Client: The target is a bacterial UPF0033 domain-containing protein, with this sequence: MTTEVKIDKVLDVKGLVCPRPMVMTMNTLKTMEKGQVLHIMANDSSTKHSIPALCERSGYKLVEMKDESGSISFVIQK

The starting binder is a nanobody: QVQLVESGGGSVQAGGSLRLSCAASGTTSSLFFFGWFRQAPGKEREGVAALRISSGTTYYADSVKGRFTVSLDNAKNTVYLQMNSLKPEDTALYYCAASAARVVDRGRERSYDYWGQGTQVTVSA

Folding the sequences together gives this model.
Amino acid sequence: MTTEVKIDKVLDVKGLVCPRPMVMTMNTLKTMEKGQVLHIMANDSSTKHSIPALCERSGYKLVEMKDESGSISFVIQK
Amino acid sequence: QVQLVESGGGSVQAGGSLRLSCAASGTTSSLFFFGWFRQAPGKEREGVAALRISSGTTYYADSVKGRFTVSLDNAKNTVYLQMNSLKPEDTALYYCAASAARVVDRGRERSYDYWGQGTQVTVSA
């Protein structure tokens, strides 16, 4: 599924804890053009709430969120 | 300080295969991404593939998807590009790149901090 979506930018925030993953996600998305796609990898459990909330309040499309044994990936379209 | 050295380039007929290698040395534990780029004569350098070191996740340009495979041998600090079903338009100087940043713009050379010297791949019809 994620391999079918064209990914424009990749962000690795594994090993970082709240608030760093959300802040880096927000800052990265600010640098992107509308319609571009960001793939994020995280392992801080707070990202399962903070990143979807960021998408909702900012109008970004959360294409996918997957949690595979604590390795959490997000695909976001700006 | 990271040094990247490519090898494995050469000449092959269309439909053939080649495997490129990129040996990394120095402070390789600081790296988050490897990438492969190529530059054909008279064209801008373009991203071919990228690999996230932490998970092994790979990303490919549409033009090579299904034909090229990037992989990493952590024990040897060597990244590979397996190129199958080669076409004349794949002819280019191929570069290995690496990034110590947590974010890369896929296909954008400025996202990468370290570069190899390049290895030539020539595909004849």

Where do they meet?

Consultant: The site covers the target's strand residues Lys9 to Asp12, His39 and Met41, nearby loops including Ile7, Asp8, Lys14 and Leu16, and helical Met24 and Thr28. Numbering runs sequentially along each chain, with no antibody scheme. All structures and shifts in binding here are computed, not measured.

Client: Every change is to the binder, and each step is compared with the parent sequence, the best so far. How do Tyr59→Asp and Asp105→Ser together look for binding?

Consultant: Poor; predicted binding deteriorates. Tyr59 in CDR2 lies against the target's Ile7, Val10 and His39 and hydrogen-bonds to His39, while Asp105 in CDR3 forms a salt bridge with target Lys9. The variant has no reliable placement, and either loss could be responsible.

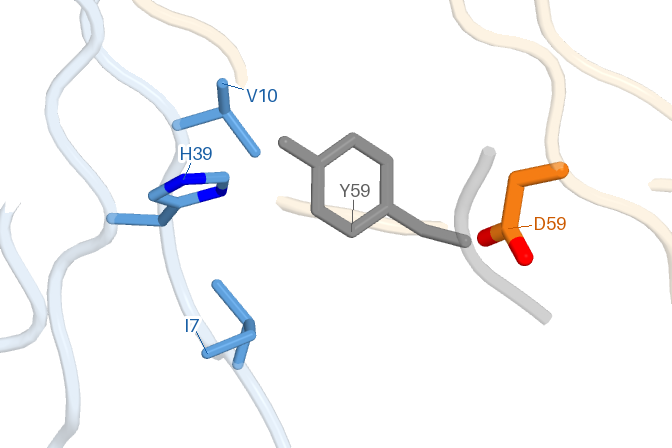
Tyr59→Asp beside Ile7, Val10 and His39, with the old side chain gray, the new one orange and target residues blue. Throughout, dashed lines are the polar contacts of just the one model drawn; the text counts only contacts that most of the models share.

Client: Is Val104→Ile predicted to improve on the parent sequence?

Consultant: Yes, a predicted improvement, and it carries forward. This CDR3 residue keeps its backbone hydrogen bond with target Val10, and isoleucine also rests against that residue. Its extra carbon probably supplies a little hydrophobic contact.

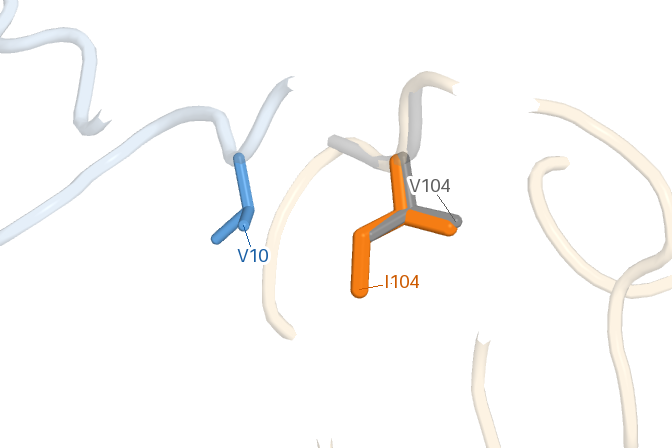
Val104→Ile beside target Val10.

Client: Rank Arg108→Asn against the parent sequence: which binds more strongly?

Consultant: Neither; they look equivalent in the predictions, so Arg108 stays. Neither side chain at this CDR3 position makes lasting contact with the target.

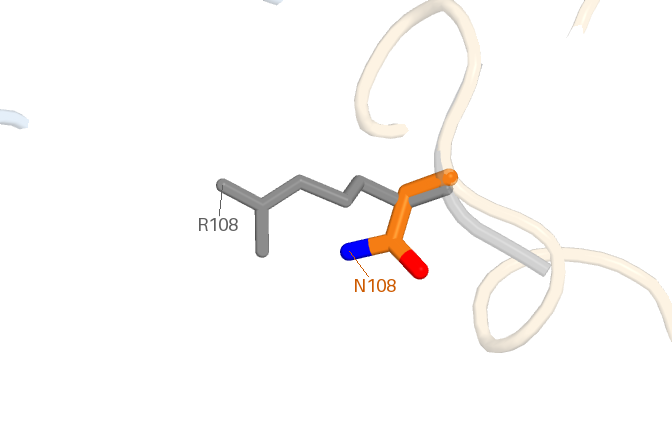
Arg108→Asn, with no target residue near enough to draw.

Client: How do Arg102→Trp and Val103→Leu look together?

Consultant: Very poor; predicted binding falls sharply. In CDR3, Arg102 pairs backbone to backbone with target Asp12, hydrogen-bonds to the backbone of Asp12 and Lys14, and lies against Asp12, Leu16 and Met24. Val103 only grazes the target's Lys9 to Leu11 and Thr28. The variant's position is uncertain, and this step cannot separate the changes.

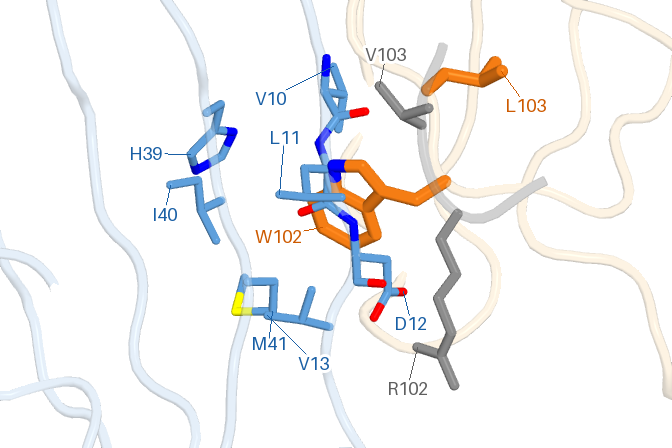
Arg102→Trp and Val103→Leu laid onto the earlier design's pose, near target Val10 to Val13 and His39 to Met41.

Client: Is Ala101→Asn expected to be an improvement?

Consultant: No, predicted binding is roughly equal, and we keep alanine. Although it adjoins Arg102 in CDR3, this position has no consistent target contact with either residue.

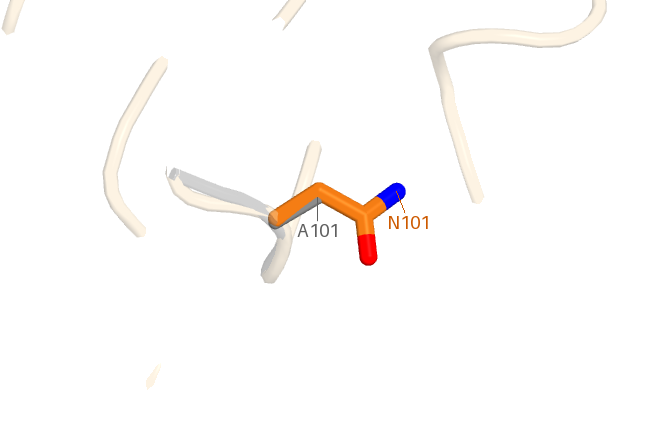
Ala101→Asn, with no target residue within drawing range.

Client: Which ranks higher, Phe34→Tyr or the parent sequence?

Consultant: Neither is predicted to bind more strongly, so Phe34 remains. This CDR1 ring does not steadily engage the target, with or without the added hydroxyl.

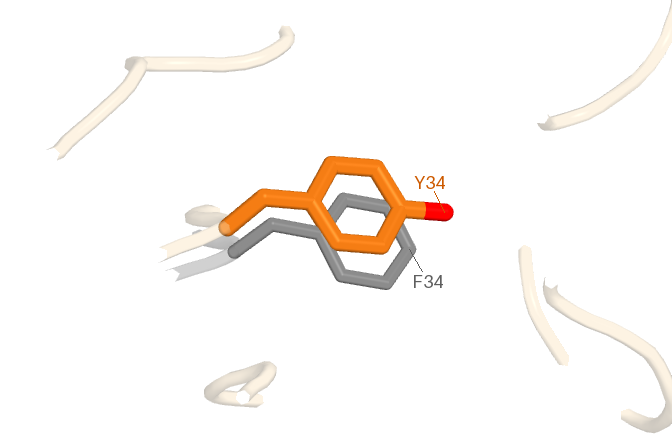
Phe34→Tyr, with no target residue close enough to show.

Client: What is the outlook for Asp105→Tyr with Arg106→Gly?

Consultant: Very poor; modelled binding deteriorates greatly, with no trustworthy arrangement of the complex. Tyrosine cannot replace the salt bridge to target Lys9. Arg106 hydrogen-bonds to the backbone of target Ile7 and Asp8, and glycine may make this stretch of CDR3 too flexible. Either change could do the damage.

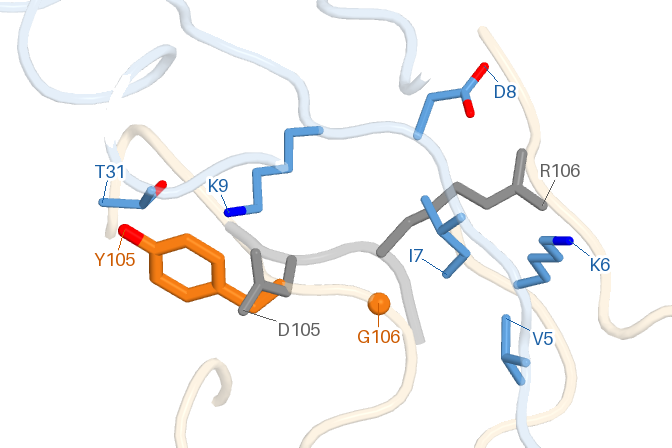
Asp105→Tyr and Arg106→Gly near target Val5 to Lys9 and Thr31.

Client: Does Arg102→Val improve on the parent sequence?

Consultant: No, it is a large predicted setback, and the binder cannot be placed with confidence. Valine is short and has no side-chain hydrogen-bond donor, so it presumably cannot reproduce arginine's hold on the target backbone at Asp12 and Lys14.

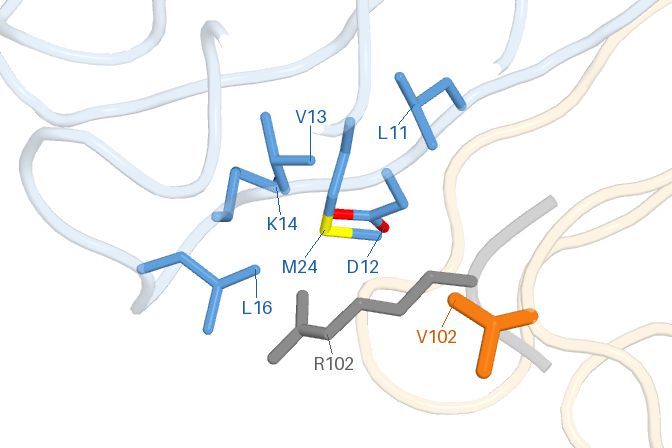
Arg102→Val near target Leu11 to Lys14, Leu16 and Met24.

Client: Rank Ile104→Phe against the parent sequence.

Consultant: The parent sequence is predicted to bind far more strongly. Isoleucine fits against target Val10, whereas the variant finds no dependable binding position. A rigid ring may be too bulky where the two backbones pair so closely.

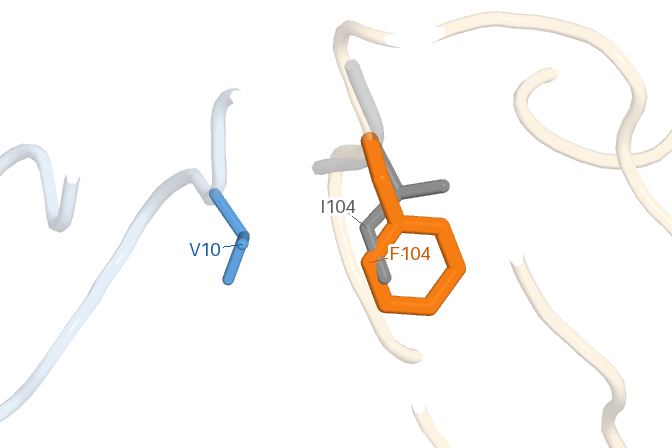
Ile104→Phe beside target Val10.

Client: How does Ser54→Glu look for binding?

Consultant: Poor; computed binding weakens. Ser54 in CDR2 hydrogen-bonds to target Asp12. Glutamate gains contact and a salt bridge with target Lys14, but gives up that hydrogen bond and puts a negative charge near Asp12. Those costs seem to outweigh the gain.

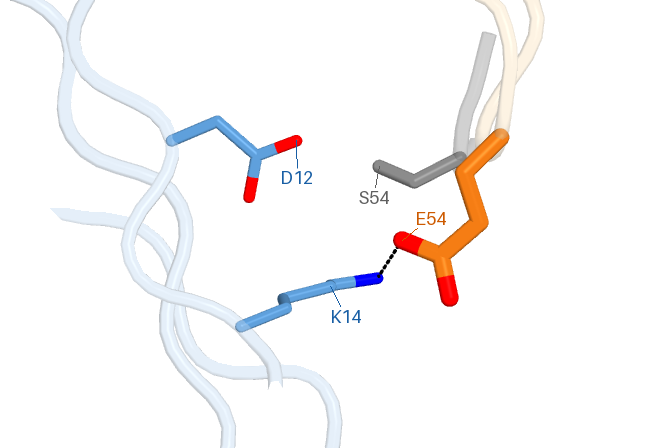
Ser54→Glu beside target Asp12 and Lys14.

Client: Are Phe33→Tyr and Tyr59→Arg together an improvement?

Consultant: No, predicted binding is much worse, and no reliable complex emerges. Phe33 in CDR1 and Tyr59 both touch target Val10. Adding a hydroxyl and a charge around that hydrophobic patch may be costly, but neither change is isolated.

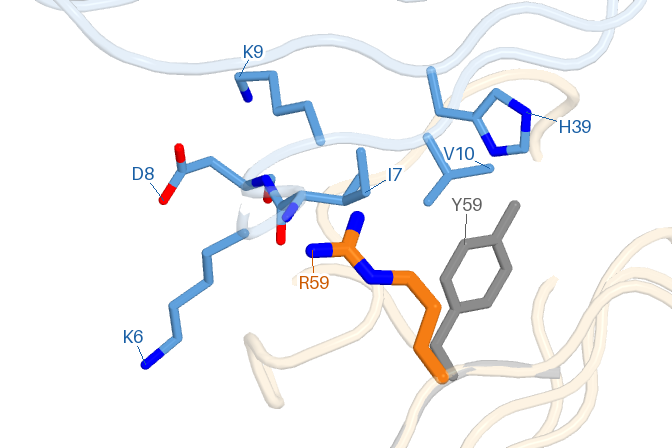
Tyr59→Arg laid onto the earlier design's pose, near target Lys6 to Val10 and His39.

Client: Which binds more strongly, Arg102→Tyr or the parent sequence?

Consultant: The parent sequence, by a wide predicted margin. The variant has no convincing placement. Tyrosine offers more reach than valine, but its hydroxyl apparently cannot stand in for arginine's guanidinium group against the target backbone.

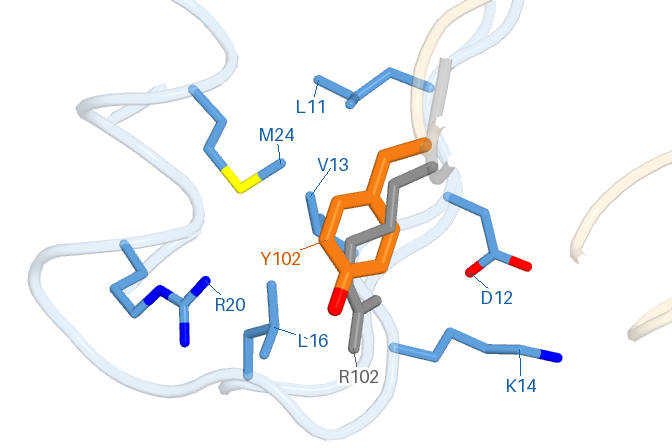
Arg102→Tyr near target Leu11 to Lys14, Leu16, Arg20 and Met24.

Client: How do Arg52→Ala and Ile104→Val look together?

Consultant: Very promising; predicted binding improves greatly, and this becomes the parent sequence. Arg52 in CDR2 has a salt bridge with target Asp12, a hydrogen bond to the backbone of target Leu11, and contact with target Met41. Alanine keeps only the last. Val104 retains the backbone bond to target Val10 but loses the snug contact.

This variant differs from the start only at position 52, so alanine earns the credit. The contacts do not explain the gain; perhaps fitting a large, charged residue there costs more than its bonds repay.

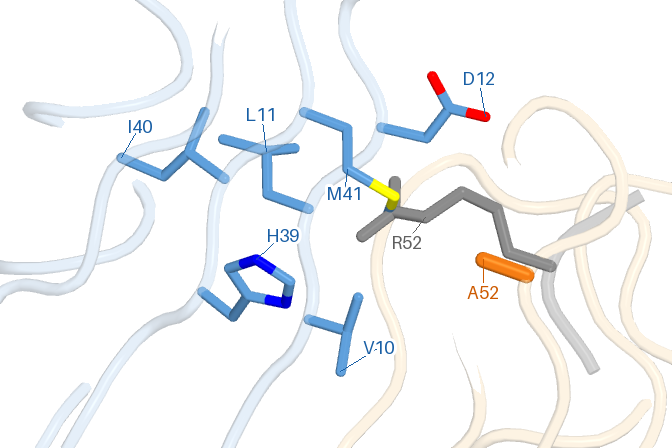
Arg52→Ala near target Val10 to Asp12 and His39 to Met41.

Client: With Ala52 in place, is Val104→Ile an improvement?

Consultant: Yes, predicted binding improves, and we keep it. Isoleucine again nestles against target Val10 with the backbone hydrogen bond intact, so its benefit holds with either residue at position 52.

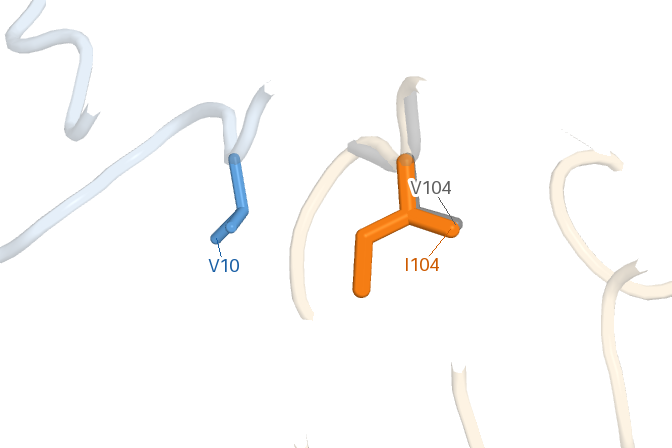
Val104→Ile next to target Val10.

Client: Rank Arg102→Lys with Arg106→Ser against the parent sequence.

Consultant: The parent sequence appears far stronger in the predictions. Lys102 keeps the backbone pairing with target Asp12 and touches target Leu16 and Met24, but loses the other hydrogen bonds to Asp12 and Lys14 and the packing against Asp12. Ser106 preserves its hydrogen bonds, while its contact shifts from target Ile7 to Asp8. Elsewhere, binder Phe33 gains target Met41 and binder Phe32 loses Asp12. Positive charge at 102 may not be enough, though serine could share the blame.

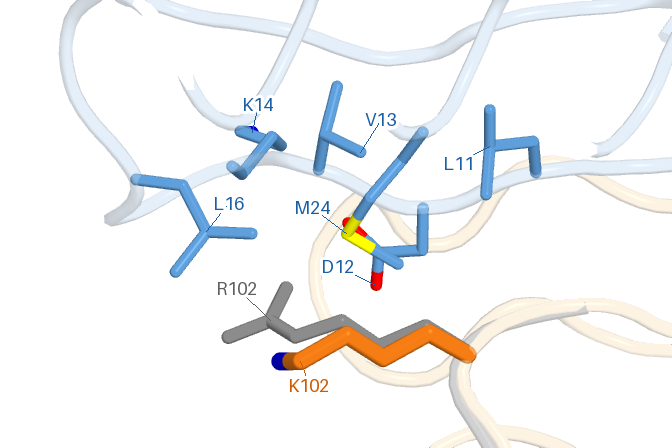
Arg102→Lys near target Leu11 to Lys14, Leu16 and Met24.

Client: How does Arg102→Trp look by itself?

Consultant: Very poor; predicted binding drops steeply. Tryptophan still pairs with the backbone of target Asp12 and meets target Leu16 and Met24, and binder Val103 gains contact with target Leu11. As with lysine, the other hydrogen bonds to Asp12 and Lys14 disappear, along with the packing against Asp12. Those bonds are probably why arginine outperforms every replacement tried.

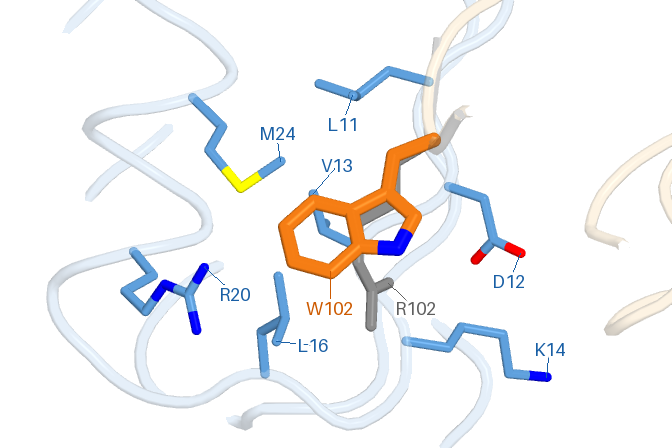
Arg102→Trp near target Leu11 to Lys14, Leu16, Arg20 and Met24.

Client: Which design is best overall?

Consultant: The one carrying Arg52→Ala and Val104→Ile, which has a confidently modelled interface and is predicted to bind far better than the start: QVQLVESGGGSVQAGGSLRLSCAASGTTSSLFFFGWFRQAPGKEREGVAALAISSGTTYYADSVKGRFTVSLDNAKNTVYLQMNSLKPEDTALYYCAASAARVIDRGRERSYDYWGQGTQVTVSA

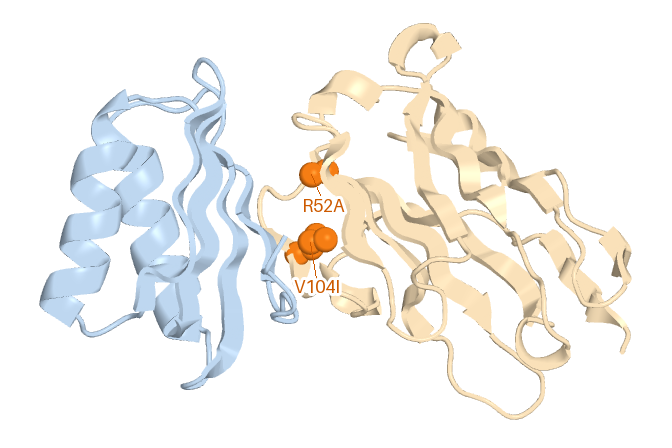
The final complex, with the target pale blue, the binder pale orange and side chains that differ from the start as orange spheres.

Client: So what does this target want from a binder?

Consultant: The predictions favor a CDR3 whose residues 102, 104 and 106 pair with the target backbone at Asp12, Val10 and Asp8. They favor arginine at 102, apparently for its extra hydrogen bonds, and isoleucine at 104, where valine gives less contact and phenylalanine seems too large. In CDR2, they prefer small alanine to arginine at 52, beside target Met41, and neutral serine to glutamate at 54, beside target Asp12.

They also support keeping aromatic Phe33 and Tyr59 around target Val10, acidic Asp105 opposite target Lys9, and Arg106, although these are only changed in pairs. The changes at binder positions 34, 101 and 108 make little predicted difference. The main things to avoid are replacing Arg102, crowding position 104 and bringing negative charge close to the target's Asp12.